# Fitting an antibody to the active-site face of thioredoxin

How does an antibody grip a surface that offers mostly prolines, aromatic rings and exposed backbone? This face of a Mycoplasmatota thioredoxin has few charges to pair with, so the problem is to cover nonpolar groups while accommodating the polar ones between them. The structures and outcomes here are all computed, and none comes from an assay.

Target sequence: MYKKLLKNELNNQHLNGKAIVAFRAVWCPPCQMIEPELKRLTEENEDINVFDFDVDQNIEFAREMGVSSIPSLFYYKNGSLINSTKGYMPAEELKKQLEK

Starting antibody Fv: VH: EVQLVQSGAEVKEPGSSVKVSCKASGGNVDKDLISWVRQAPGQGLEWMGVILMKYSAANYAQKFQGRVTITADESTTTVYMELSSLRSDDTALYYCARILSSFSLYFDDDNPEFPWGQGTLVTVSS VL: AIRMTQSPSSLSASVGDRVTITCRASQSISIYLNWYQQKPGKAPKVLIYGASKLQSGVPSRFSGSGSGTDFTLTISRLQPEDFATYYCQQGYLSPYSFGGGTKVEIK

This is the structural model for those sequences.
Amino acid sequence: MYKKLLKNELNNQHLNGKAIVAFRAVWCPPCQMIEPELKRLTEENEDINVFDFDVDQNIEFAREMGVSSIPSLFYYKNGSLINSTKGYMPAEELKKQLEK
Amino acid sequence: EVQLVQSGAEVKEPGSSVKVSCKASGGNVDKDLISWVRQAPGQGLEWMGVILMKYSAANYAQKFQGRVTITADESTTTVYMELSSLRSDDTALYYCARILSSFSLYFDDDNPEFPWGQGTLVTVSS
Amino acid sequence: AIRMTQSPSSLSASVGDRVTITCRASQSISIYLNWYQQKPGKAPKVLIYGASKLQSGVPSRFSGSGSGTDFTLTISRLQPEDFATYYCQQGYLSPYSFGGGTKVEIK
């Protein structure tokens, strides 16, 4: 599933399996380009979840994660952070970050 | 310094298509957002769309959705804009340009560049 | 889409005058506004980015101010080479719209 969240709505069960935590903003053109790719990723892969955080509504969470540019994506497998990336990627490249 | 050089003027019949090229040189533009902006004679500037050259990701103004296609060739650092189903009110000077800046949250680009191509006149006969 | 309303549409001023051009956005665009100068037969050239930041190589008589919905371009001590049309452009939300332009005539 693809879901826009606030920090206090994220729990440990969200990060089980394959998950992406994304940091984006309304005013960011690459963020606007990646949103349909994040949705398509979850539509084509039922085992992948994406949790999308607006940095203007999640300032402290973005700082805790060390976000310095957007879009920033954090890749989780079975609750563990396995990778992070910056910038636009299509769904196919996003999926590769989650696979060994 | 980045330079944008566009293809030459074109005269087109109504109902046809035009494809304008925009070659980037003098820098690294494959990570940049390149927009297409047009200006009808005696009129203001109108944004048409933008492409991120890497992965050829593009967004279009709704007015042009379905008629405009913006593509890129990374090997030649060239962006293309194709406008189909041409009509007389598409007569304009077409520019490629960088009009959007860096997306860093905490570190602004100290010396952003906003290059514009020289413009390509497209005339659609009435 | 965010509508950018620019005023005045034209003005006449003398060399040495202080000139003020305004731009109003239909919704908040924060500071994501650029100002451009366009001379006849030339491509636009950026003067100000991020509402108030002066582009490298642009004379310091140009300044920008504002945030949210109301923005101003100021030319202190207008020069003969400042005869041009000026445009604002929002970079906040696609489509990245331009104002209608302000033609500045020197005389």
């Amino acid at each position: 599933m693809y879901k826009k969240l606030l920090k206090n709505e994220l729990n440990n069960q969200h990060l089980n399996g394959k998950a992406i935590v994304a940091f984006r903003a309304v005013w960011c053109p690459p963020c606007q380009m990646i949103e349909p790719e994040l949705k398509r990723l979850t539509e084509e892969n039922e085992d992948i979840n994406v949790f999308d955080f607006d940095v203007d509504q999640n300032i402290e969470f973005a700082r805790e994660m060390g976000v310095s540019s957007i879009p920033s994506l954090f890749y989780y497998k079975n609750g563990s952070l396995i990778n992070s990336t910056k910038g636009y990627m299509p769904a196919e490249e996003l999926k590769k970050q989650l696979e060994k | 310094e980045v330079q944008l050089v566009q293809s030459g003027a074109e005269v087109k019949e109504p109902g046809s298509s035009v494809k304008v090229s925009c070659k980037a040189s003098g820098g690294n533009v494959d990570k940049d957002l390149i927009s297409w902006v047009r200006q009808a004679p005696g009129q203001g500037l109108e944004w048409m769309g933008v492409i991120l050259m890497k992965y050829s990701a593009a967004n279009y103004a709704q007015k042009f959705q379905g008629r405009v296609t913006i593509t890129a060739d990374e090997s030649t650092t060239t962006v293309y804009m194709e406008l189909s189903s041409l009509r007389s009110d598409d007569t304009a000077l077409y520019y490629c340009a960088r009009i959007l800046s860096s997306f860093s949250l905490y570190f602004d680009d100290d010396n952003p560049e906003f290059p514009w191509g020289q413009g390509t006149l497209v005339t659609v006969s009435s | 889409a965010i509508r950018m309303t620019q005023s005045p549409s034209s003005l006449s001023a003398s060399v040495g005058d202080r000139v003020t051009i305004t731009c109003r956005a239909s919704q908040s665009i924060s500071i994501y506004l650029n100002w451009y100068q366009q001379k006849p037969g030339k491509a636009p050239k950026v003067l100000i980015y991020g509402a108030s930041k002066l582009q490298s190589g642009v004379p310091s008589r140009f300044s920008g101010s504002g945030s949210g919905t109301d923005f101003t371009l100021t030319i202190s001590r207008l020069q003969p080479e400042d005869f041009a049309t000026y445009y604002c452009q929002q970079g906040y939300l696609s489509p990245y719209s331009f104002g209608g332009g302000t033609k500045v005539e020197i005389k």

Numbering is sequential along each chain. Each mutant is made from, and compared with, the best design so far, called the template.

## The active-site rim and its neighbors

Does heavy-chain L33F/Y106W make the association less stable? Yes, it is predicted to be far less stable. In the template, L33 in CDR-H1 rests on target P29, P30 and M33, while Y106 in CDR-H3 lies against target V67 and S68. The mutant has no reliable pose. Larger rings may crowd either spot, but the two substitutions cannot be judged separately.

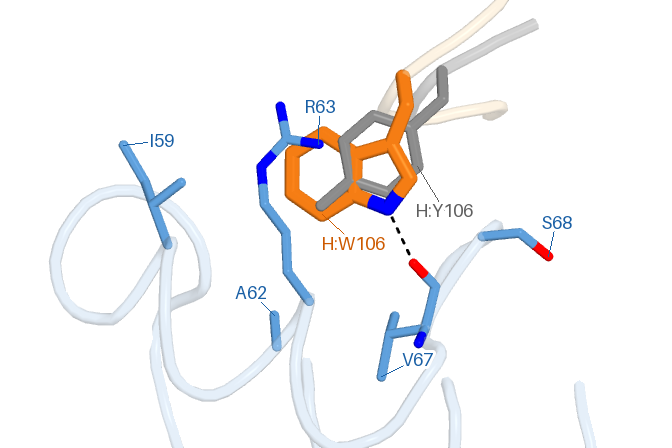
Heavy-chain Y106W beside target V67 and S68, with the old side chain gray, the new one orange and target residues blue. The close-ups each come from a single predicted structure, whose polar contacts are dashed; only those that persist from model to model count as bonds in the text.

Might heavy-chain Y55F make a weaker binder? Yes, a much weaker one is expected. This CDR-H2 tyrosine covers target Y88, P90 and E93, and with phenylalanine the complex can no longer be modelled confidently. Only a hydroxyl is removed, which suggests that it matters near the acidic E93, although the template shows no hydrogen bond from it.

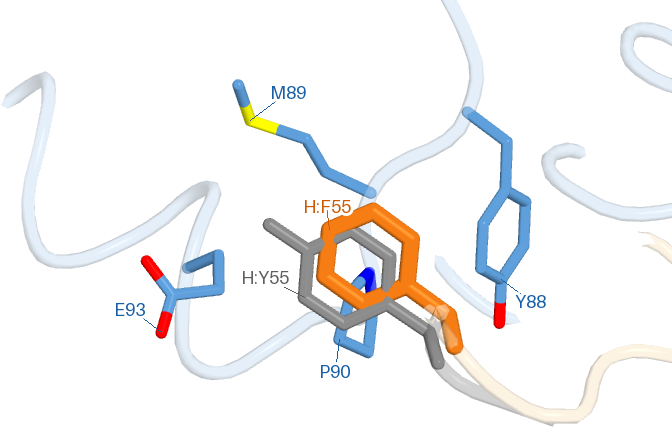
Heavy-chain Y55F with target Y88, M89, P90 and E93.

True or false: heavy-chain N59V/L105S weakens binding? True, and the predicted loss is large. In CDR-H2, V59 packs against target M33, which asparagine only grazed. In CDR-H3, however, L105 had touched target V55 and formed a backbone hydrogen bond with target S68, whereas serine holds no lasting contact. The antibody also shifts, and heavy-chain Y55 leaves target E93, so the damage cannot be traced to one substitution.

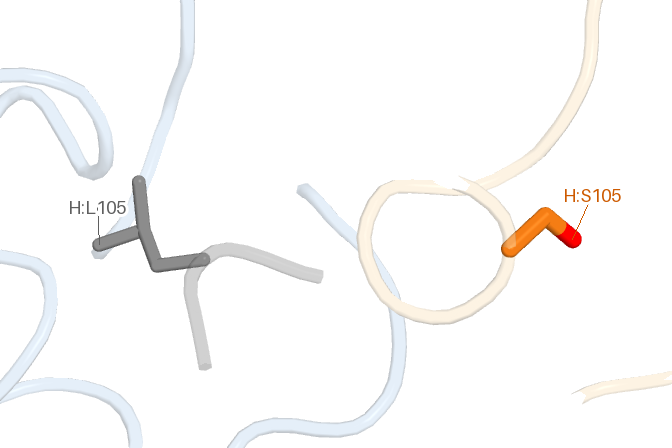
Heavy-chain L105S, with the old binder laid onto the new pose and no target residue close enough to draw.

Which way does light-chain Y92H move affinity? Sharply downward, by prediction. Y92 in CDR-L3 leans on target V26 and W27, and the histidine mutant finds no dependable pose. A smaller, more polar ring is probably a poor cover for this hydrophobic pair.

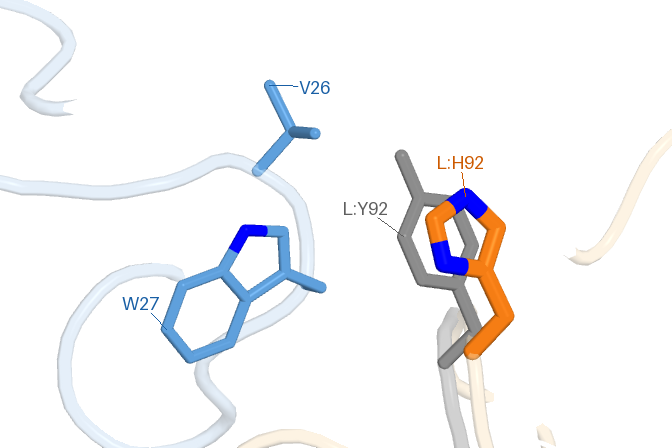
Light-chain Y92H with target V26 and W27.

## The proline pair and the helix it begins

Does heavy-chain F103Y destabilize the association? No, the modelled association becomes more stable. The CDR-H3 phenylalanine touches target C28, P29 and P30. Tyrosine keeps C28 and P30, and nearby heavy-chain L105 picks up target V67. The added hydroxyl has no evident partner, so the contacts do not fully explain the gain. F103Y enters the template.

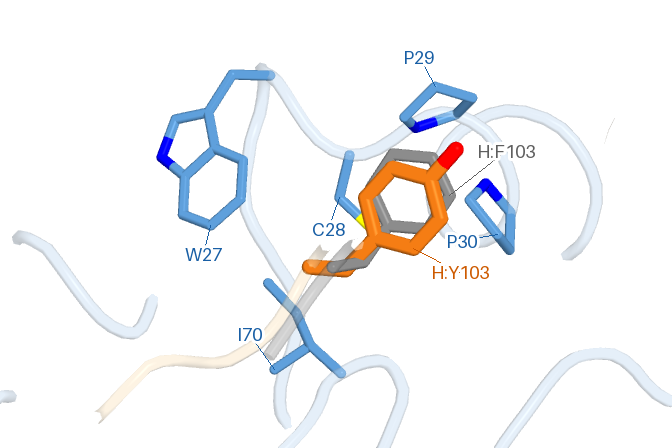
Heavy-chain F103Y with target W27, C28, P29, P30 and I70.

Would light-chain S94L leave us with a weaker binder? No, it is predicted to be stronger. Serine at this CDR-L3 position only brushes target Q32. Leucine packs against both P29 and Q32, and its backbone hydrogen-bonds to Q32, while light-chain Y96 gives up its own bond to that residue. With one hydrogen bond traded for another, the added nonpolar cover is the likely benefit. S94L is carried forward.

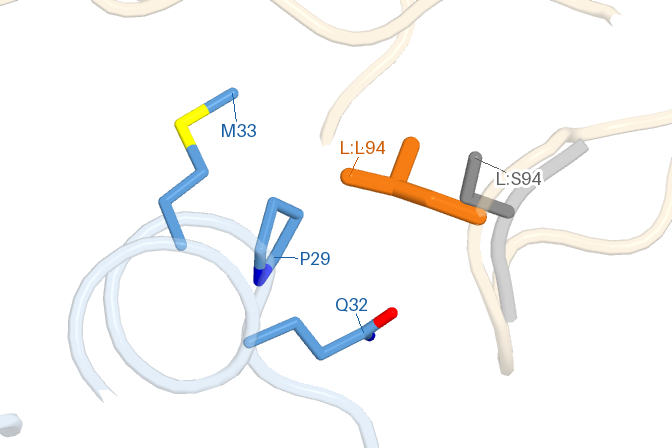
Light-chain S94L with target P29, Q32 and M33.

True or false: heavy-chain V50W makes the antibody bind more weakly? True, predicted binding falls steeply. V50 in CDR-H2 just reaches target M33, and tryptophan leaves no credible pose. A light contact need not mean spare room, and the bulky indole probably does not fit.

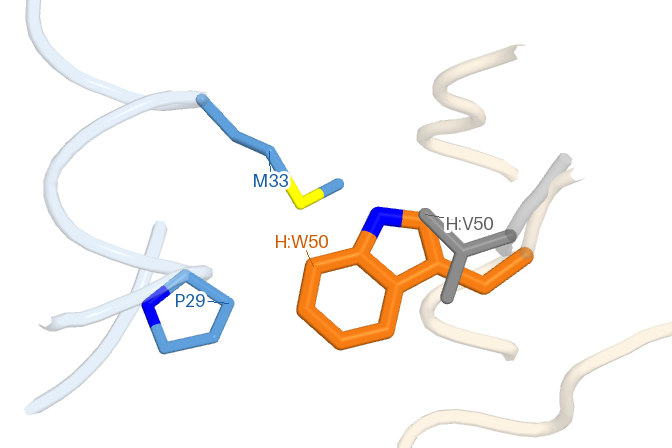
Heavy-chain V50W with target P29 and M33.

## CDR-H3 along the target's backbone

In which direction does heavy-chain Y103I shift affinity? In neither, as computed affinity is about the same. Isoleucine leaves the target's C28 and neighboring prolines for W27. Meanwhile heavy-chain L105 moves onto target C28 and P30 and makes a backbone hydrogen bond with target I70. The loop seems able to compensate by rearranging, so a ring at 103 is not essential. The template keeps tyrosine.

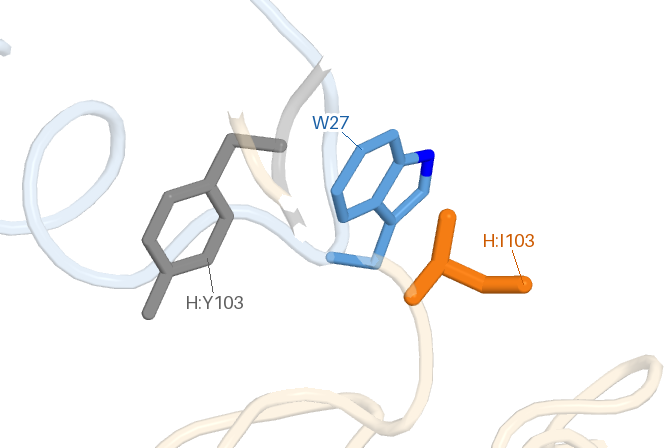
Heavy-chain Y103I with target W27, the old binder laid onto the new pose.

Is the association less stable with heavy-chain Y106V? No, predicted stability hardly changes. In the current template Y106 only skims target S68. Valine packs against that residue, and heavy-chain Y103 gains contact with target W27. The large ring at 106 apparently contributes little, but replacing it brings no advantage, and Y106 stays.

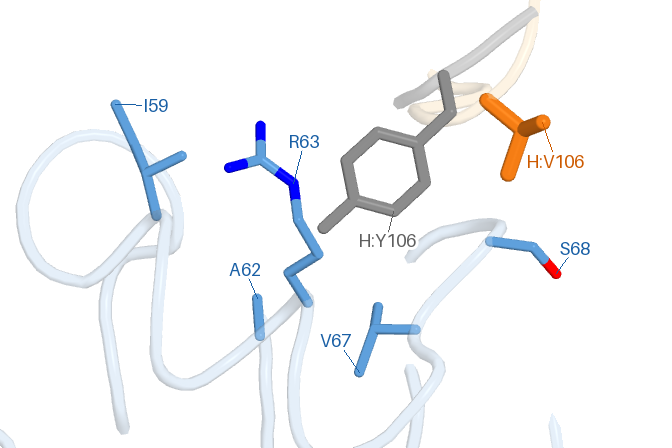
Heavy-chain Y106V with target I59, A62, R63, V67 and S68.

## The Y88 patch and the W27 flank

Could heavy-chain Y55M make this a weaker binder? Yes, far weaker in the prediction. Tyrosine now spans target Y88, M89, P90 and E93, whereas methionine retains only Y88. A flexible nonpolar chain seems unable to replace the broad ring. Taken with Y55F, this suggests that the patch needs both the ring and its polar tip.

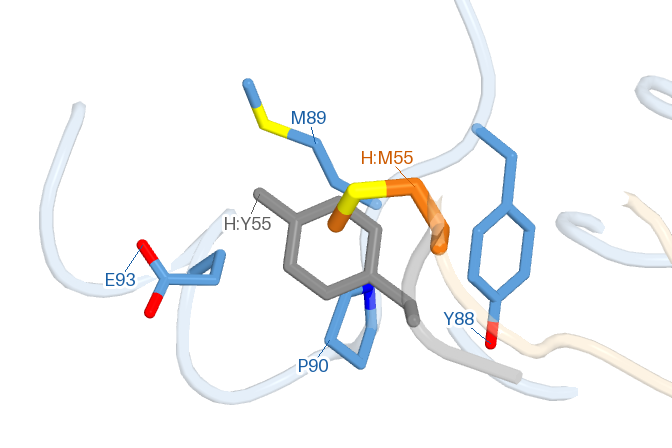
Heavy-chain Y55M with target Y88, M89, P90 and E93.

True or false: heavy-chain A57P together with light-chain Y32H weakens binding? False, binding is expected to strengthen. In CDR-H2, proline keeps alanine's contact with target Y88 and adds M33, and it may also stiffen the loop. In CDR-L1, histidine still packs on target W27 but lacks the hydrogen bond that tyrosine made to it. Proline's extra contact is a plausible cause, though neither substitution is tested alone. Both join the template.

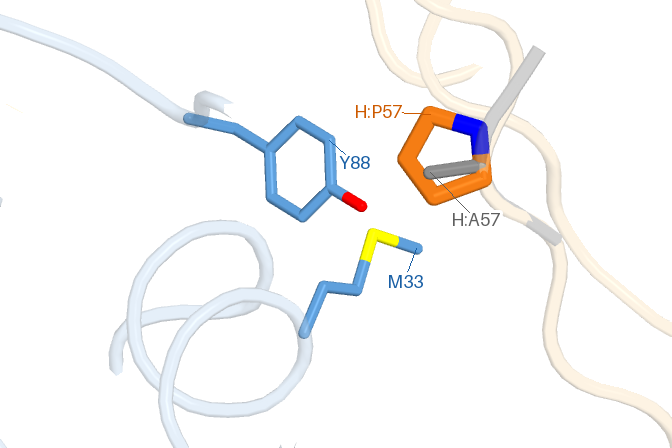
Heavy-chain A57P with target M33 and Y88.

Where does heavy-chain L52E/Y103F send affinity? Far downward, according to the prediction. L52 in CDR-H2 bridges target P30 and Y88, and glutamate scarcely reaches either. Restoring phenylalanine at 103 exchanges target C28 and P30 for W27. A carboxylate between two nonpolar rings is probably costly, but this mutant also undoes an earlier gain, so both substitutions may contribute.

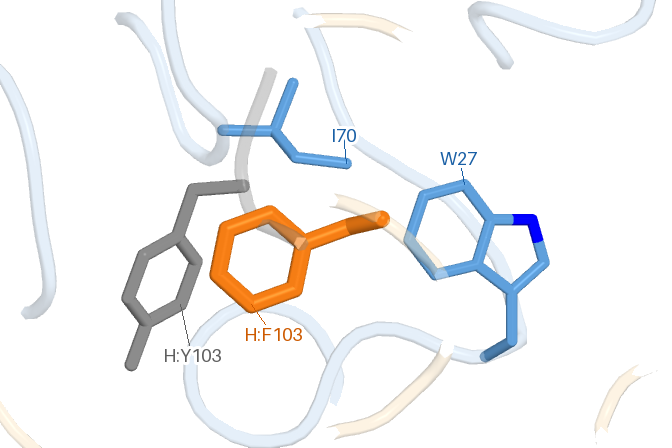
Heavy-chain Y103F with target W27 and I70, the old binder laid onto the new pose.

## Around P29 and the adjoining loops

Does heavy-chain L33M combined with light-chain L94Y make the association less stable? Yes, the computed association is less stable. M33 of the heavy chain keeps leucine's contacts with target P29 and M33. Light-chain Y94 likewise keeps target P29 and Q32, including the backbone hydrogen bond. The only contact lost is between heavy-chain Y103 and target P30. A subtler misfit is possible, but the contacts do not show which substitution is responsible.

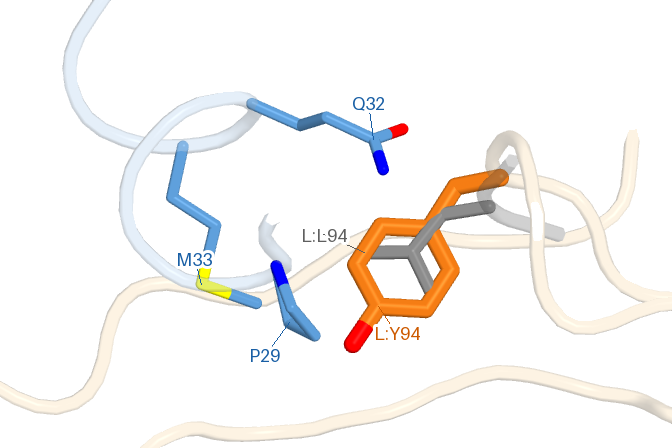
Light-chain L94Y with target P29, Q32 and M33.

Might heavy-chain Y55D/S104Q give a weaker binder? Yes, a much weaker one is predicted. Aspartate retains target Y88 and P90 but loses M89 and E93, and its charge may repel E93. Neither serine nor glutamine at 104 in CDR-H3 holds a stable contact, though heavy-chain S101 now touches target P29. Position 55 is the likelier cause, given its other mutants, but this pair cannot prove it.

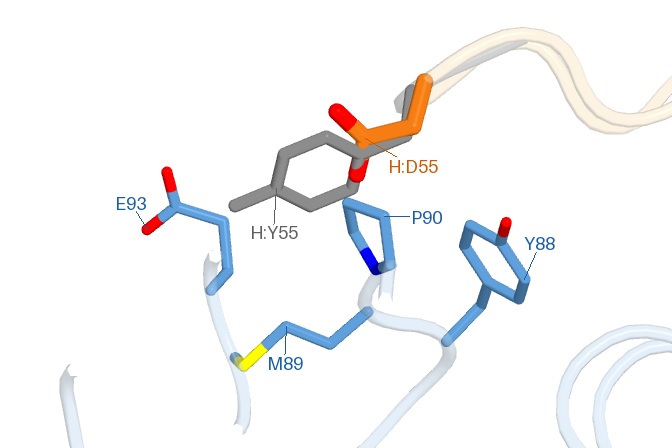
Heavy-chain Y55D with target Y88, M89, P90 and E93.

True or false: heavy-chain L105M makes a weaker binder? False, predicted binding barely shifts. L105 has no persistent contact in this template. Methionine reaches target C28 and P30 and forms a backbone hydrogen bond with target I70, while heavy-chain S101, Y106 and F107 gain contacts of their own. However, heavy-chain Y103 loses target P30, and light-chain L94 stops packing on target Q32. Gains and losses appear to cancel, and leucine stays.

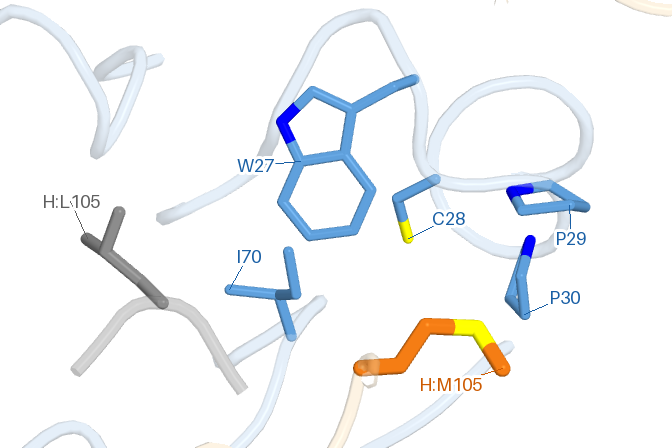
Heavy-chain L105M with target W27, C28, P29, P30 and I70, the old binder laid onto the new pose.

## The whole interface

The best design carries heavy-chain A57P/F103Y and light-chain Y32H/S94L. It is predicted to bind far better than the starting antibody, with a confidently modelled interface.

Final sequence: VH: EVQLVQSGAEVKEPGSSVKVSCKASGGNVDKDLISWVRQAPGQGLEWMGVILMKYSPANYAQKFQGRVTITADESTTTVYMELSSLRSDDTALYYCARILSSYSLYFDDDNPEFPWGQGTLVTVSS VL: AIRMTQSPSSLSASVGDRVTITCRASQSISIHLNWYQQKPGKAPKVLIYGASKLQSGVPSRFSGSGSGTDFTLTISRLQPEDFATYYCQQGYLLPYSFGGGTKVEIK

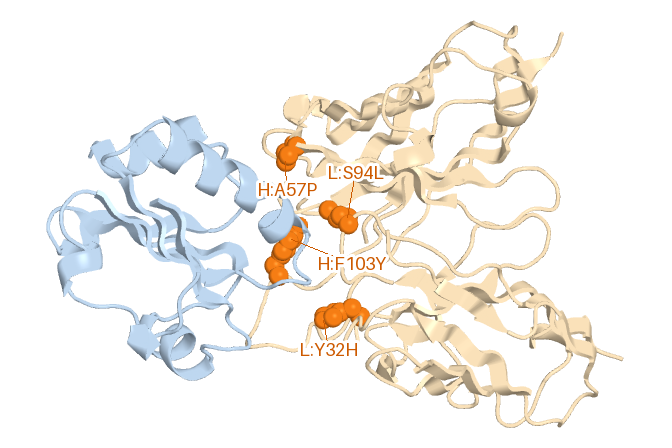
The final complex, with the target pale blue, the binder pale orange and the side chains that differ from the start as orange spheres.

So what does this target want? The predictions favor tyrosine at both flanks, with heavy-chain Y55 over target Y88 through E93 and light-chain Y92 against target V26 and W27. Between them, they favor moderately sized nonpolar side chains. Heavy-chain L33, L52 and P57 cover target P29, P30, M33 and Y88, and light-chain L94 covers target P29 while its backbone bonds to Q32. Histidine at light-chain 32 is compatible with the W27 flank, at least alongside heavy-chain P57.

CDR-H3 is more forgiving. Tyrosine is favored over phenylalanine at heavy-chain 103, but isoleucine does about as well as tyrosine, and methionine at 105 and valine at 106 are each tolerated.

The predictions argue against replacing either flanking tyrosine, even with a similar ring, and against a bulky side chain at heavy-chain 50. Less certainly, since the evidence comes from paired substitutions, they discourage acidic residues at heavy-chain 52 and 55 and aromatic replacements for the leucines at heavy-chain 33 and light-chain 94.